# Tuning a minibinder against hypoxanthine phosphoribosyltransferase

Hypoxanthine phosphoribosyltransferase is an enzyme of purine salvage. The site explored here consisted mostly of loops, offering a mixture of charged, polar and aromatic side chains to a helical binder of 63 residues.

Target sequence: MKERVEVMISADAISKRLEEMAEQIYEDFGGEQVELVCVLKGAVMTLTELSKRLKMPVTMSFMDVSSYGNGTESSGKIKILRDLDEDISGKNVLLIEDIIDSGRTLSHLRDLLLKREPKSFKICTLLDKPDRRVADVPVDYVGFTIPDAFVVGYGLDYAQRYRNLNYVGILHFDEA

Starting binder: MELTEEDFEALEDLSPQEMFRVLEEVKDDEEVFEQLVKFVEEIEDDEFKSYAKRFVELIRKNR

Modelled complex:
């Protein structure tokens, strides 16, 4: 069985879309400082490329969560593997994810972060797969709405592979 | 460690791509990993099963 990646969203298309979102984000936050909260690992490329296009002051924080409750602590339906280094209370927060599928993990993460009382809270995802959605979570900035396909690239991986592609592609398994 | 009924209930709503992230997260806990593999095999989505089967083979090969 041979793996093949079909380009779905080119690097140029992603670059153009990130510029558009950055302008909207700037307007919506009124040019005020924003704390970018990145969910590791998949959102790293979206975070870094979006941040380069944001014209207001930005700070960055990183967290790592699991949709499986294994571990020593639980926060509802998700487990925090690495929490933020600093308090987000009173800050303008923009949560950055690579993709929203079911919305279940993101919905729980949203509820958890809102309890920390940020000044404002918005969500940006590079990709949206609405056909799999079960949880009603508002996403304020969507890069691209895509069909129900297995996607890799731009931070999205399969077994840690393809994460460094500068585009988003559909992963196929072809017969050898 | 064993998965609870609540854990399986939360897993039922995940997309194939989300499920692969969970399998990756637990791959080093053989008991939990094998419980998830059994759960995945009961899912009726044939395309999902095809991706999951390949992912499971890759993880087992690299152990």
């Amino acid at each position: 069985m041979k793996e093949r990646v079909e380009v779905m969203i080119s690097a140029d298309a992603i670059s153009k879309r990130l510029e558009e979102m950055a302008e909207q984000i700037y307007e919506d936050f009124g040019g005020e400082q924003v704390e970018l909260v990145c969910v590791l690992k998949g959102a790293v490329m979206t975070l870094t490329e979006l941040s380069k296009r944001l014209k207001m002051p930005v700070t960055m924080s990183f967290m790592d969560v699991s949709s499986y409750g294994n571990g020593t602590e639980s926060s509802g339906k998700i487990k925090i593997l690495r929490d933020l280094d600093e308090d987000i209370s009173g800050k303008n927060v923009l949560l950055i994810e690579d993709i929203i599928d079911s919305g279940r993990t993101l919905s729980h993460l949203r509820d958890l972060l809102l309890k920390r009382e940020p000044k404002s809270f918005k969500i940006c995802t590079l990709l949206d797969k609405p056909d799999r959605r079960v949880a009603d979570v508002p996403v304020d900035y969507v890069g691209f709405t895509i069909p129900d396909a297995f996607v890799v690239g731009y931070g999205l991986d399969y077994a840690q592979r393809y994460r460094n592609l500068n585009y988003v592609g559909i992963l196929h398994f072809d017969e050898a | 460690m064993e998965l609870t009924e609540e854990d399986f209930e939360a897993l039922e709503d995940l997309s194939p791509q989300e499920m692969f992230r969970v399998l990756e997260e637990v791959k080093d806990d053989e008991e939990v990993f094998e419980q998830l593999v059994k759960f995945v095999e009961e899912i009726e989505d044939d395309e999902f099963k095809s991706y999951a089967k390949r992912f499971v083979e890759l993880i087992r090969k690299n152990r």

Every structure and binding effect described here was computed, and none was measured. Each mutant was built on the running best and compared with it, and all substitutions were in the binder.

## The approach to helix 2

The first mutant, D to R at position 13 with S to D at position 15, gave a predicted loss. D13 had formed a salt bridge with target R104, whereas arginine found no stable partner. S15 had hydrogen-bonded to target D101; aspartate gained a salt bridge with target K129 but sat near the acidic D101 and D148. Either charge mismatch could have contributed, and the starting design remained the running best.

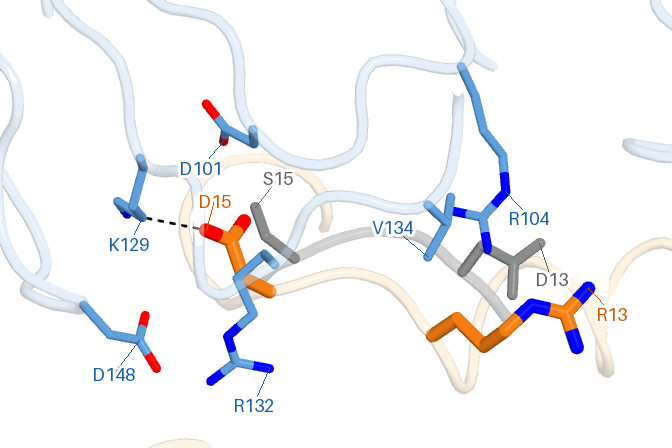
D to R at 13 and S to D at 15 near target D101, R104, K129 and D148, with old side chains gray, new ones orange and target residues blue. Dashes in these pictures mark polar contacts in a single prediction; the text goes by what most predictions agree on, which may be fewer bonds.

## Helices 2 and 4 at the aromatic surface

Changing F to Y at position 20 and L to D at position 58 produced a predicted gain. Y20 still lay against target F150 and Y158, and added a hydrogen bond to the backbone of A159. D58 replaced a glancing contact with a hydrogen bond to target Y158, despite the like charge of target E3 nearby. The pose also shifted, so neither new bond could take sole credit. Both substitutions were carried forward.

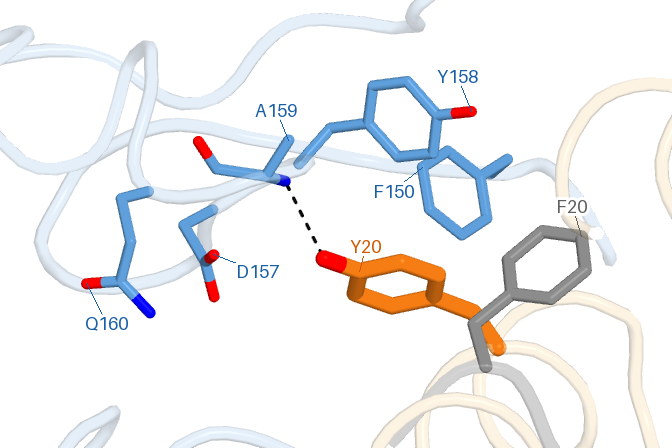
F to Y at 20, beside target F150, Y158 and A159.

Next came P to L at position 16 and R to K at position 54, a predicted gain that became the running best. Proline had only grazed the target, while leucine settled against its F150. K54 met target M1 and F173 just as arginine had, and binder F48 picked up target R132. Better hydrophobic packing at 16 was a plausible cause, though it was not tested alone.

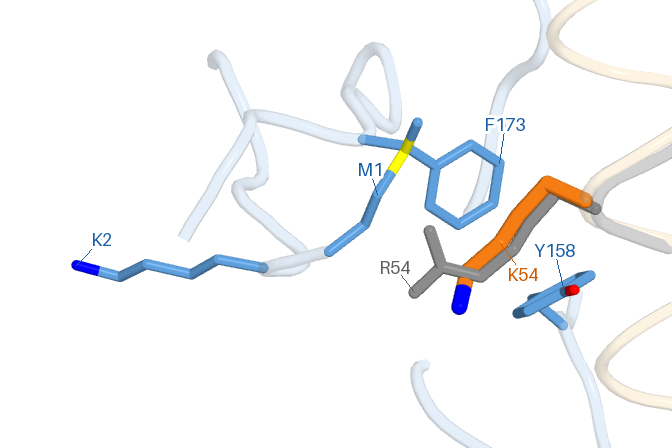
R to K at 54, beside target M1 and F173.

With M to P at position 1 and Y to K at position 20, predicted binding was essentially unchanged. Proline gave up contacts with target Y68 and N70. Lysine still reached target F150 and Y158, probably through its hydrocarbon stem, and traded the A159 bond for a salt bridge and backbone hydrogen bond with target D157. Gains and losses may have cancelled, and neither substitution was kept.

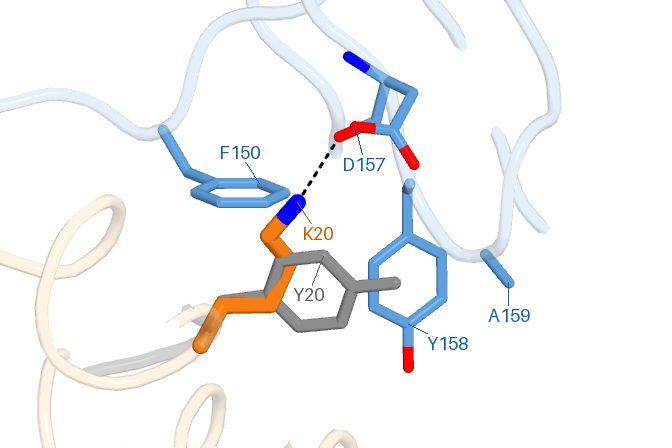
Y to K at 20, among target F150, D157, Y158 and A159.

A predicted loss followed T to L at position 4 and Y to W at position 51. L4 merely brushed target N70. Tryptophan retained contact with target F150 and F173 but lacked tyrosine's hydrogen bond to the L171 backbone, while binder F55 lost F173. The larger ring may have fitted this surface less well, and the mutant was dropped.

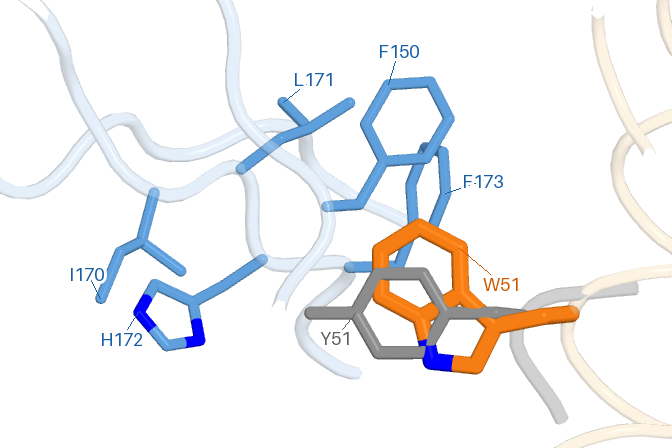
Y to W at 51, beside target F150, L171 and F173.

## The polar contacts of helix 2

Substituting E to F at position 25 and K to F at position 54 led to a predicted loss. E25 had hydrogen-bonded to target S66 and S67 and to the backbone of S67 and Y68. Phenylalanine could lie along that loop but could not replace those bonds, and binder M1, V26 and V32 all lost Y68. F54 kept lysine's partners, making position 25 the likelier cause. The running best stood.

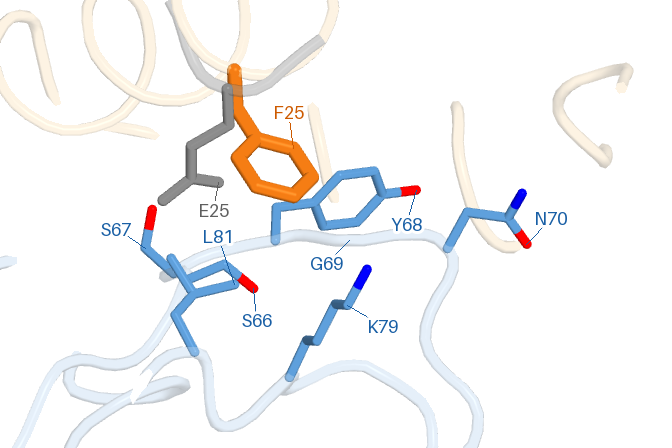
E to F at 25, along target S66, S67, Y68 and G69.

The mutant carrying E to Y at position 18 and F to W at position 48 showed a large predicted loss. Glutamate had hydrogen-bonded to the side chain and backbone of target S102; tyrosine lay instead against target S67 and Y68. W48 lost phenylalanine's contact with target R132 and scarcely reached D148. Either bulky replacement may have been hard to accommodate, and both were discarded.

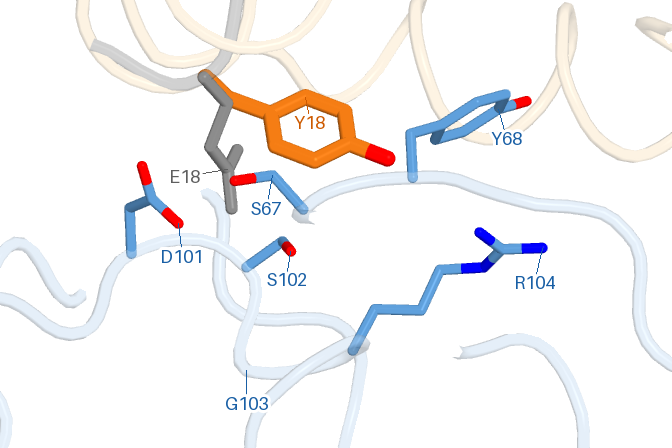
E to Y at 18, with target S67, Y68, D101 and S102.

For Q to V at position 17 with Y to F at position 20, the result was a large predicted loss. Q17 had hydrogen-bonded to target K129 and the V151 backbone, which a valine side chain cannot do. The binder adopted a different pose, with V17 against target M63 and L109, and F20 against T105, H108 and L109. Since the starting design had occupied the original site with F20, suspicion fell mainly on valine. Neither substitution was retained.

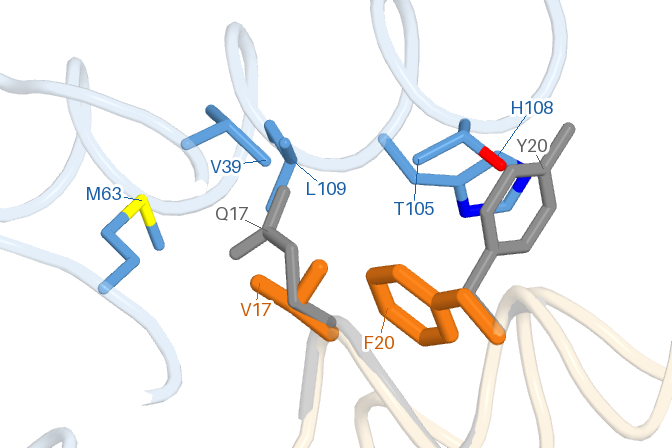
Q to V at 17 and Y to F at 20, with the old binder laid onto the new pose near target M63, T105, H108 and L109.

On its own, Q to N at position 17 brought a predicted gain and was carried forward. The shorter amide preserved the bonds to target K129 and V151 while giving up contact with I99. The backbone of binder L16 now bonded to target D148, and binder D7 and A10 reached target S74. Shortening the side chain may have let the binder seat more closely without sacrificing its polar anchor.

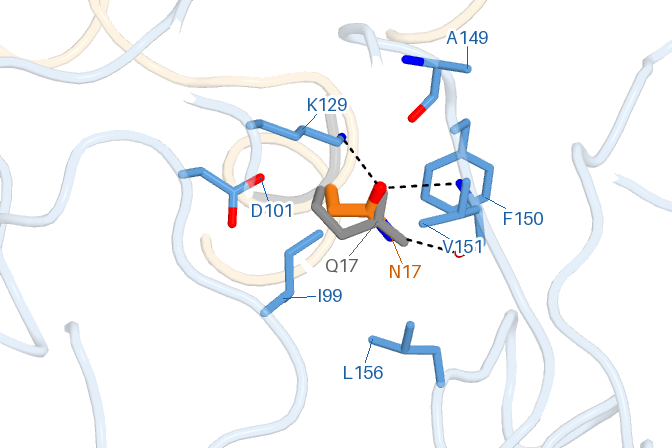
Q to N at 17, among target I99, K129, F150 and V151.

## Helix 1 and the start of helix 2

Replacing D with Q at position 13 made no appreciable predicted difference. The salt bridge with target R104 became a hydrogen bond, and contact with target V134 persisted, although binder D7 and A10 left S74. A neutral hydrogen-bonding partner apparently served R104 about as well as an acid. D13 stayed in the running best.

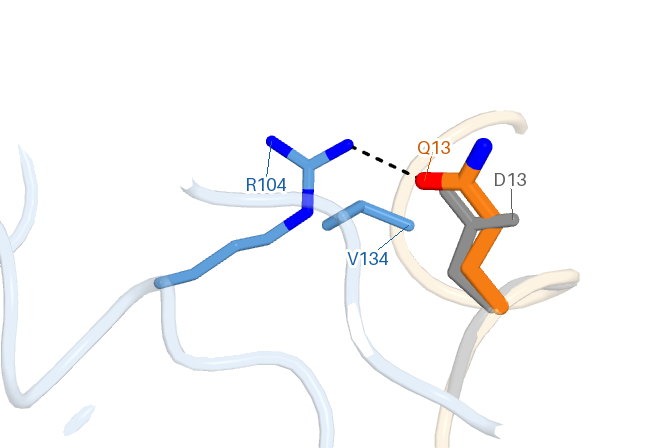
D to Q at 13, beside target R104 and V134.

Predicted binding also held level with D to Y at position 7 and R to Y at position 21. Y7 rested against target S75, replacing a backbone bond to S74. Y21 hydrogen-bonded to target D157, where arginine had made only fleeting contacts. Binder E25 lost a bond to target S67 and binder V26 lost Y68, perhaps offsetting the additions. The pair was set aside.

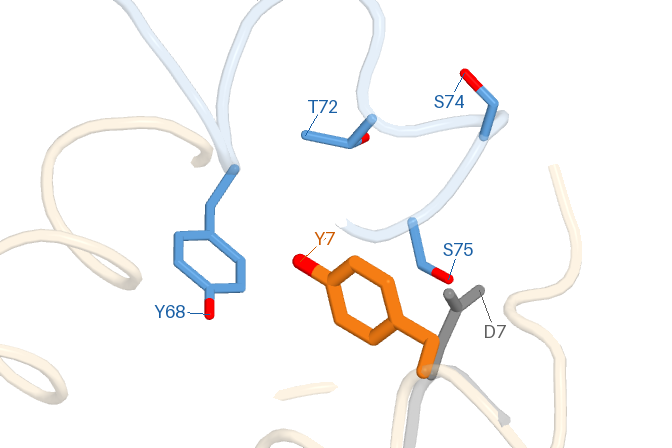
D to Y at 7, near target Y68, S74 and S75.

Combining L to Q at position 16 with N to G at position 17 caused a large predicted loss. Glutamine bonded to the backbone of target F150 but lost leucine's contacts with D148 and A149. Glycine removed the amide that had bonded to target K129 and V151, and its flexibility may also have loosened the helix. This echoed the valine mutant, although the accompanying substitution again prevented firm attribution. L16 and N17 were retained.

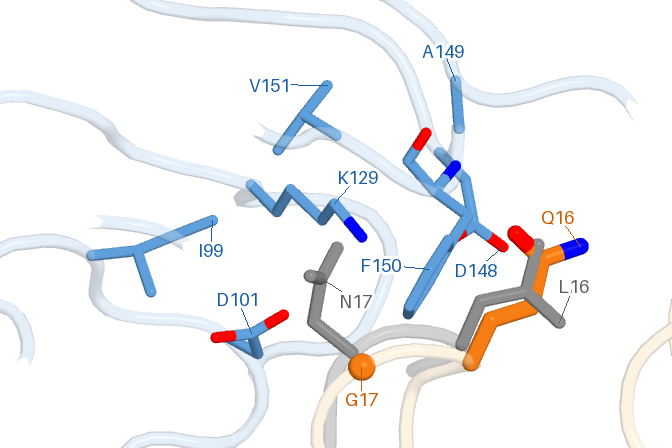
L to Q at 16 and N to G at 17, near target K129, D148, F150 and V151.

The charge reversal E to K at position 18 was neutral in the prediction and was not adopted. Lysine removed the like-charge pairing with target D101 but forfeited the hydrogen bonds to S102. Those effects may have balanced. The S102 bonds were thus dispensable here, so their removal alone was unlikely to explain the earlier large predicted loss with Y18 and W48.

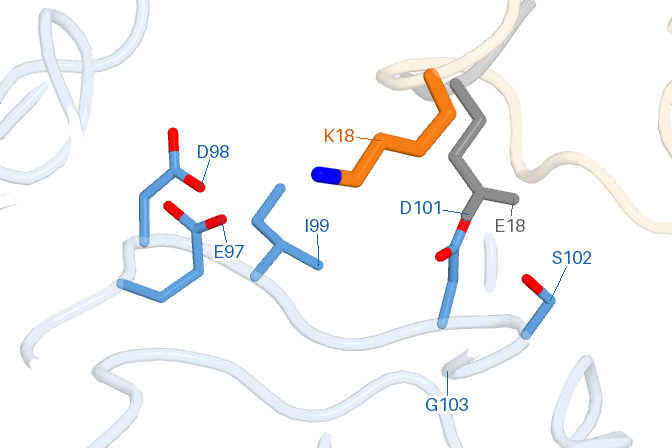
E to K at 18, beside target D98, D101 and S102.

## The binder's N-terminal region

Together, M to R at position 1 and L to M at position 14 yielded a predicted gain, and both joined the running best. R1 touched target G71 as methionine had, so its contacts explained little. M14 kept the backbone bond to target R132 and additionally reached Y68. A flexible, nonpolar side chain meeting that ring may have helped, but the substitutions were never separated.

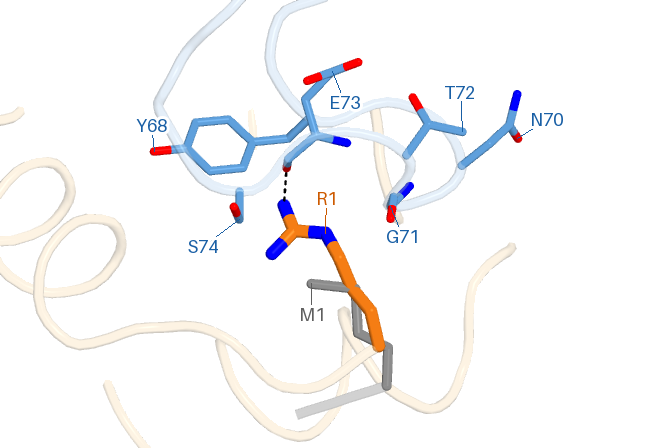
M to R at 1, along target Y68, N70, G71 and T72.

Exchanging E for Y at position 6 left predicted binding about where it was. Glutamate had only skimmed target S75, whereas tyrosine lay against G76 and hydrogen-bonded to R104. The contacts did not explain why these additions brought no benefit, and E6 was kept.

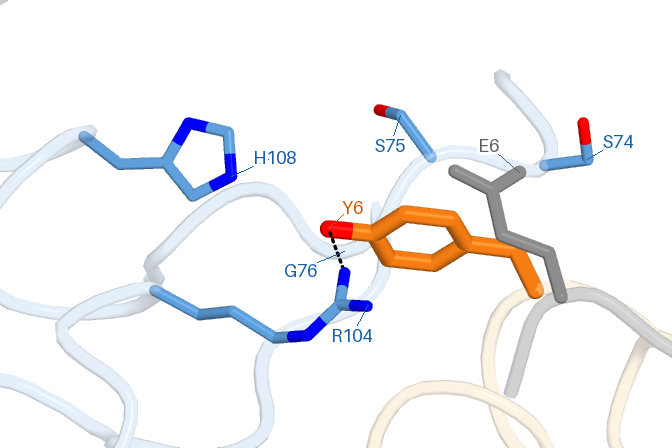
E to Y at 6, near target S75, G76 and R104.

A large predicted loss came with D to L at position 7 and S to Y at position 15. L7 met target Y68 in place of S74. Y15 lay against target R132 and D148 without serine's hydrogen bond to D101, while the backbones of binder M14 and L16 lost their bonds to R132 and D148. A large ring at 15 may have displaced its neighbours. The mutant was not carried forward.

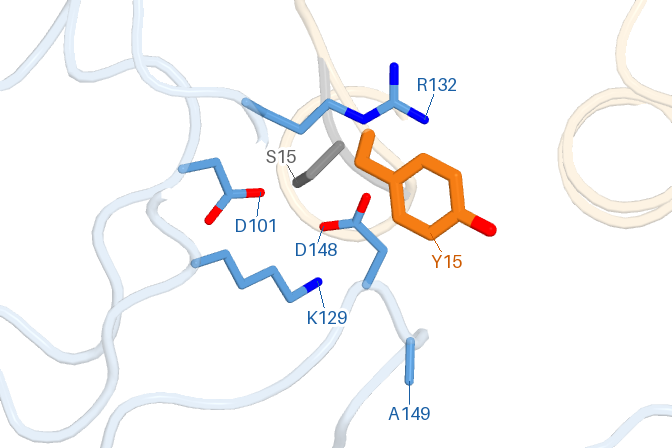
S to Y at 15, among target D101, R132 and D148.

## What the target asks of a binder

The overall best carried R1, M14, L16, N17, Y20, K54 and D58. It showed a large predicted gain over the starting design, with a confidently modelled interface.

Final binder: RELTEEDFEALEDMSLNEMYRVLEEVKDDEEVFEQLVKFVEEIEDDEFKSYAKKFVEDIRKNR

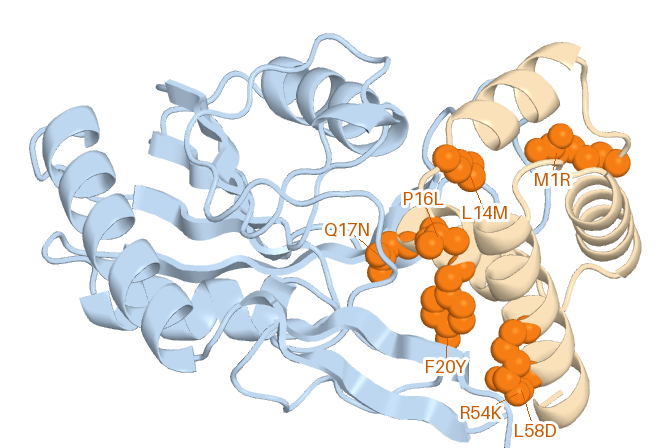
The final complex, with the target pale blue, the binder pale orange and side chains that differ from the start as orange spheres.

The predictions favored an interface centred on binder positions 15 to 17: a small hydrogen-bonding serine at 15 for target D101, leucine at 16 against F150, and an amide at 17 for K129 and the V151 backbone. The preference for asparagine over glutamine at 17 was the only gain isolated to one substitution.

Around that centre, they favored binder Y20, Y51 and F55 over the target's aromatic F150, Y158 and F173, with D58 bonding to Y158. Glutamate at 25 suited the target's S66 to Y68 loop, and methionine at 14 reached Y68. Position 13 accepted an acid or an amide opposite target R104, and position 18 accepted either charge.

The substitutions to avoid, all judged from paired changes, were valine or glycine at 17, glutamine at 16, aspartate or tyrosine at 15, arginine at 13, tyrosine at 18, phenylalanine at 25 and tryptophan at 48 or 51. Overall, the predictions favored well-placed hydrogen bonds and modest nonpolar contacts over added bulk.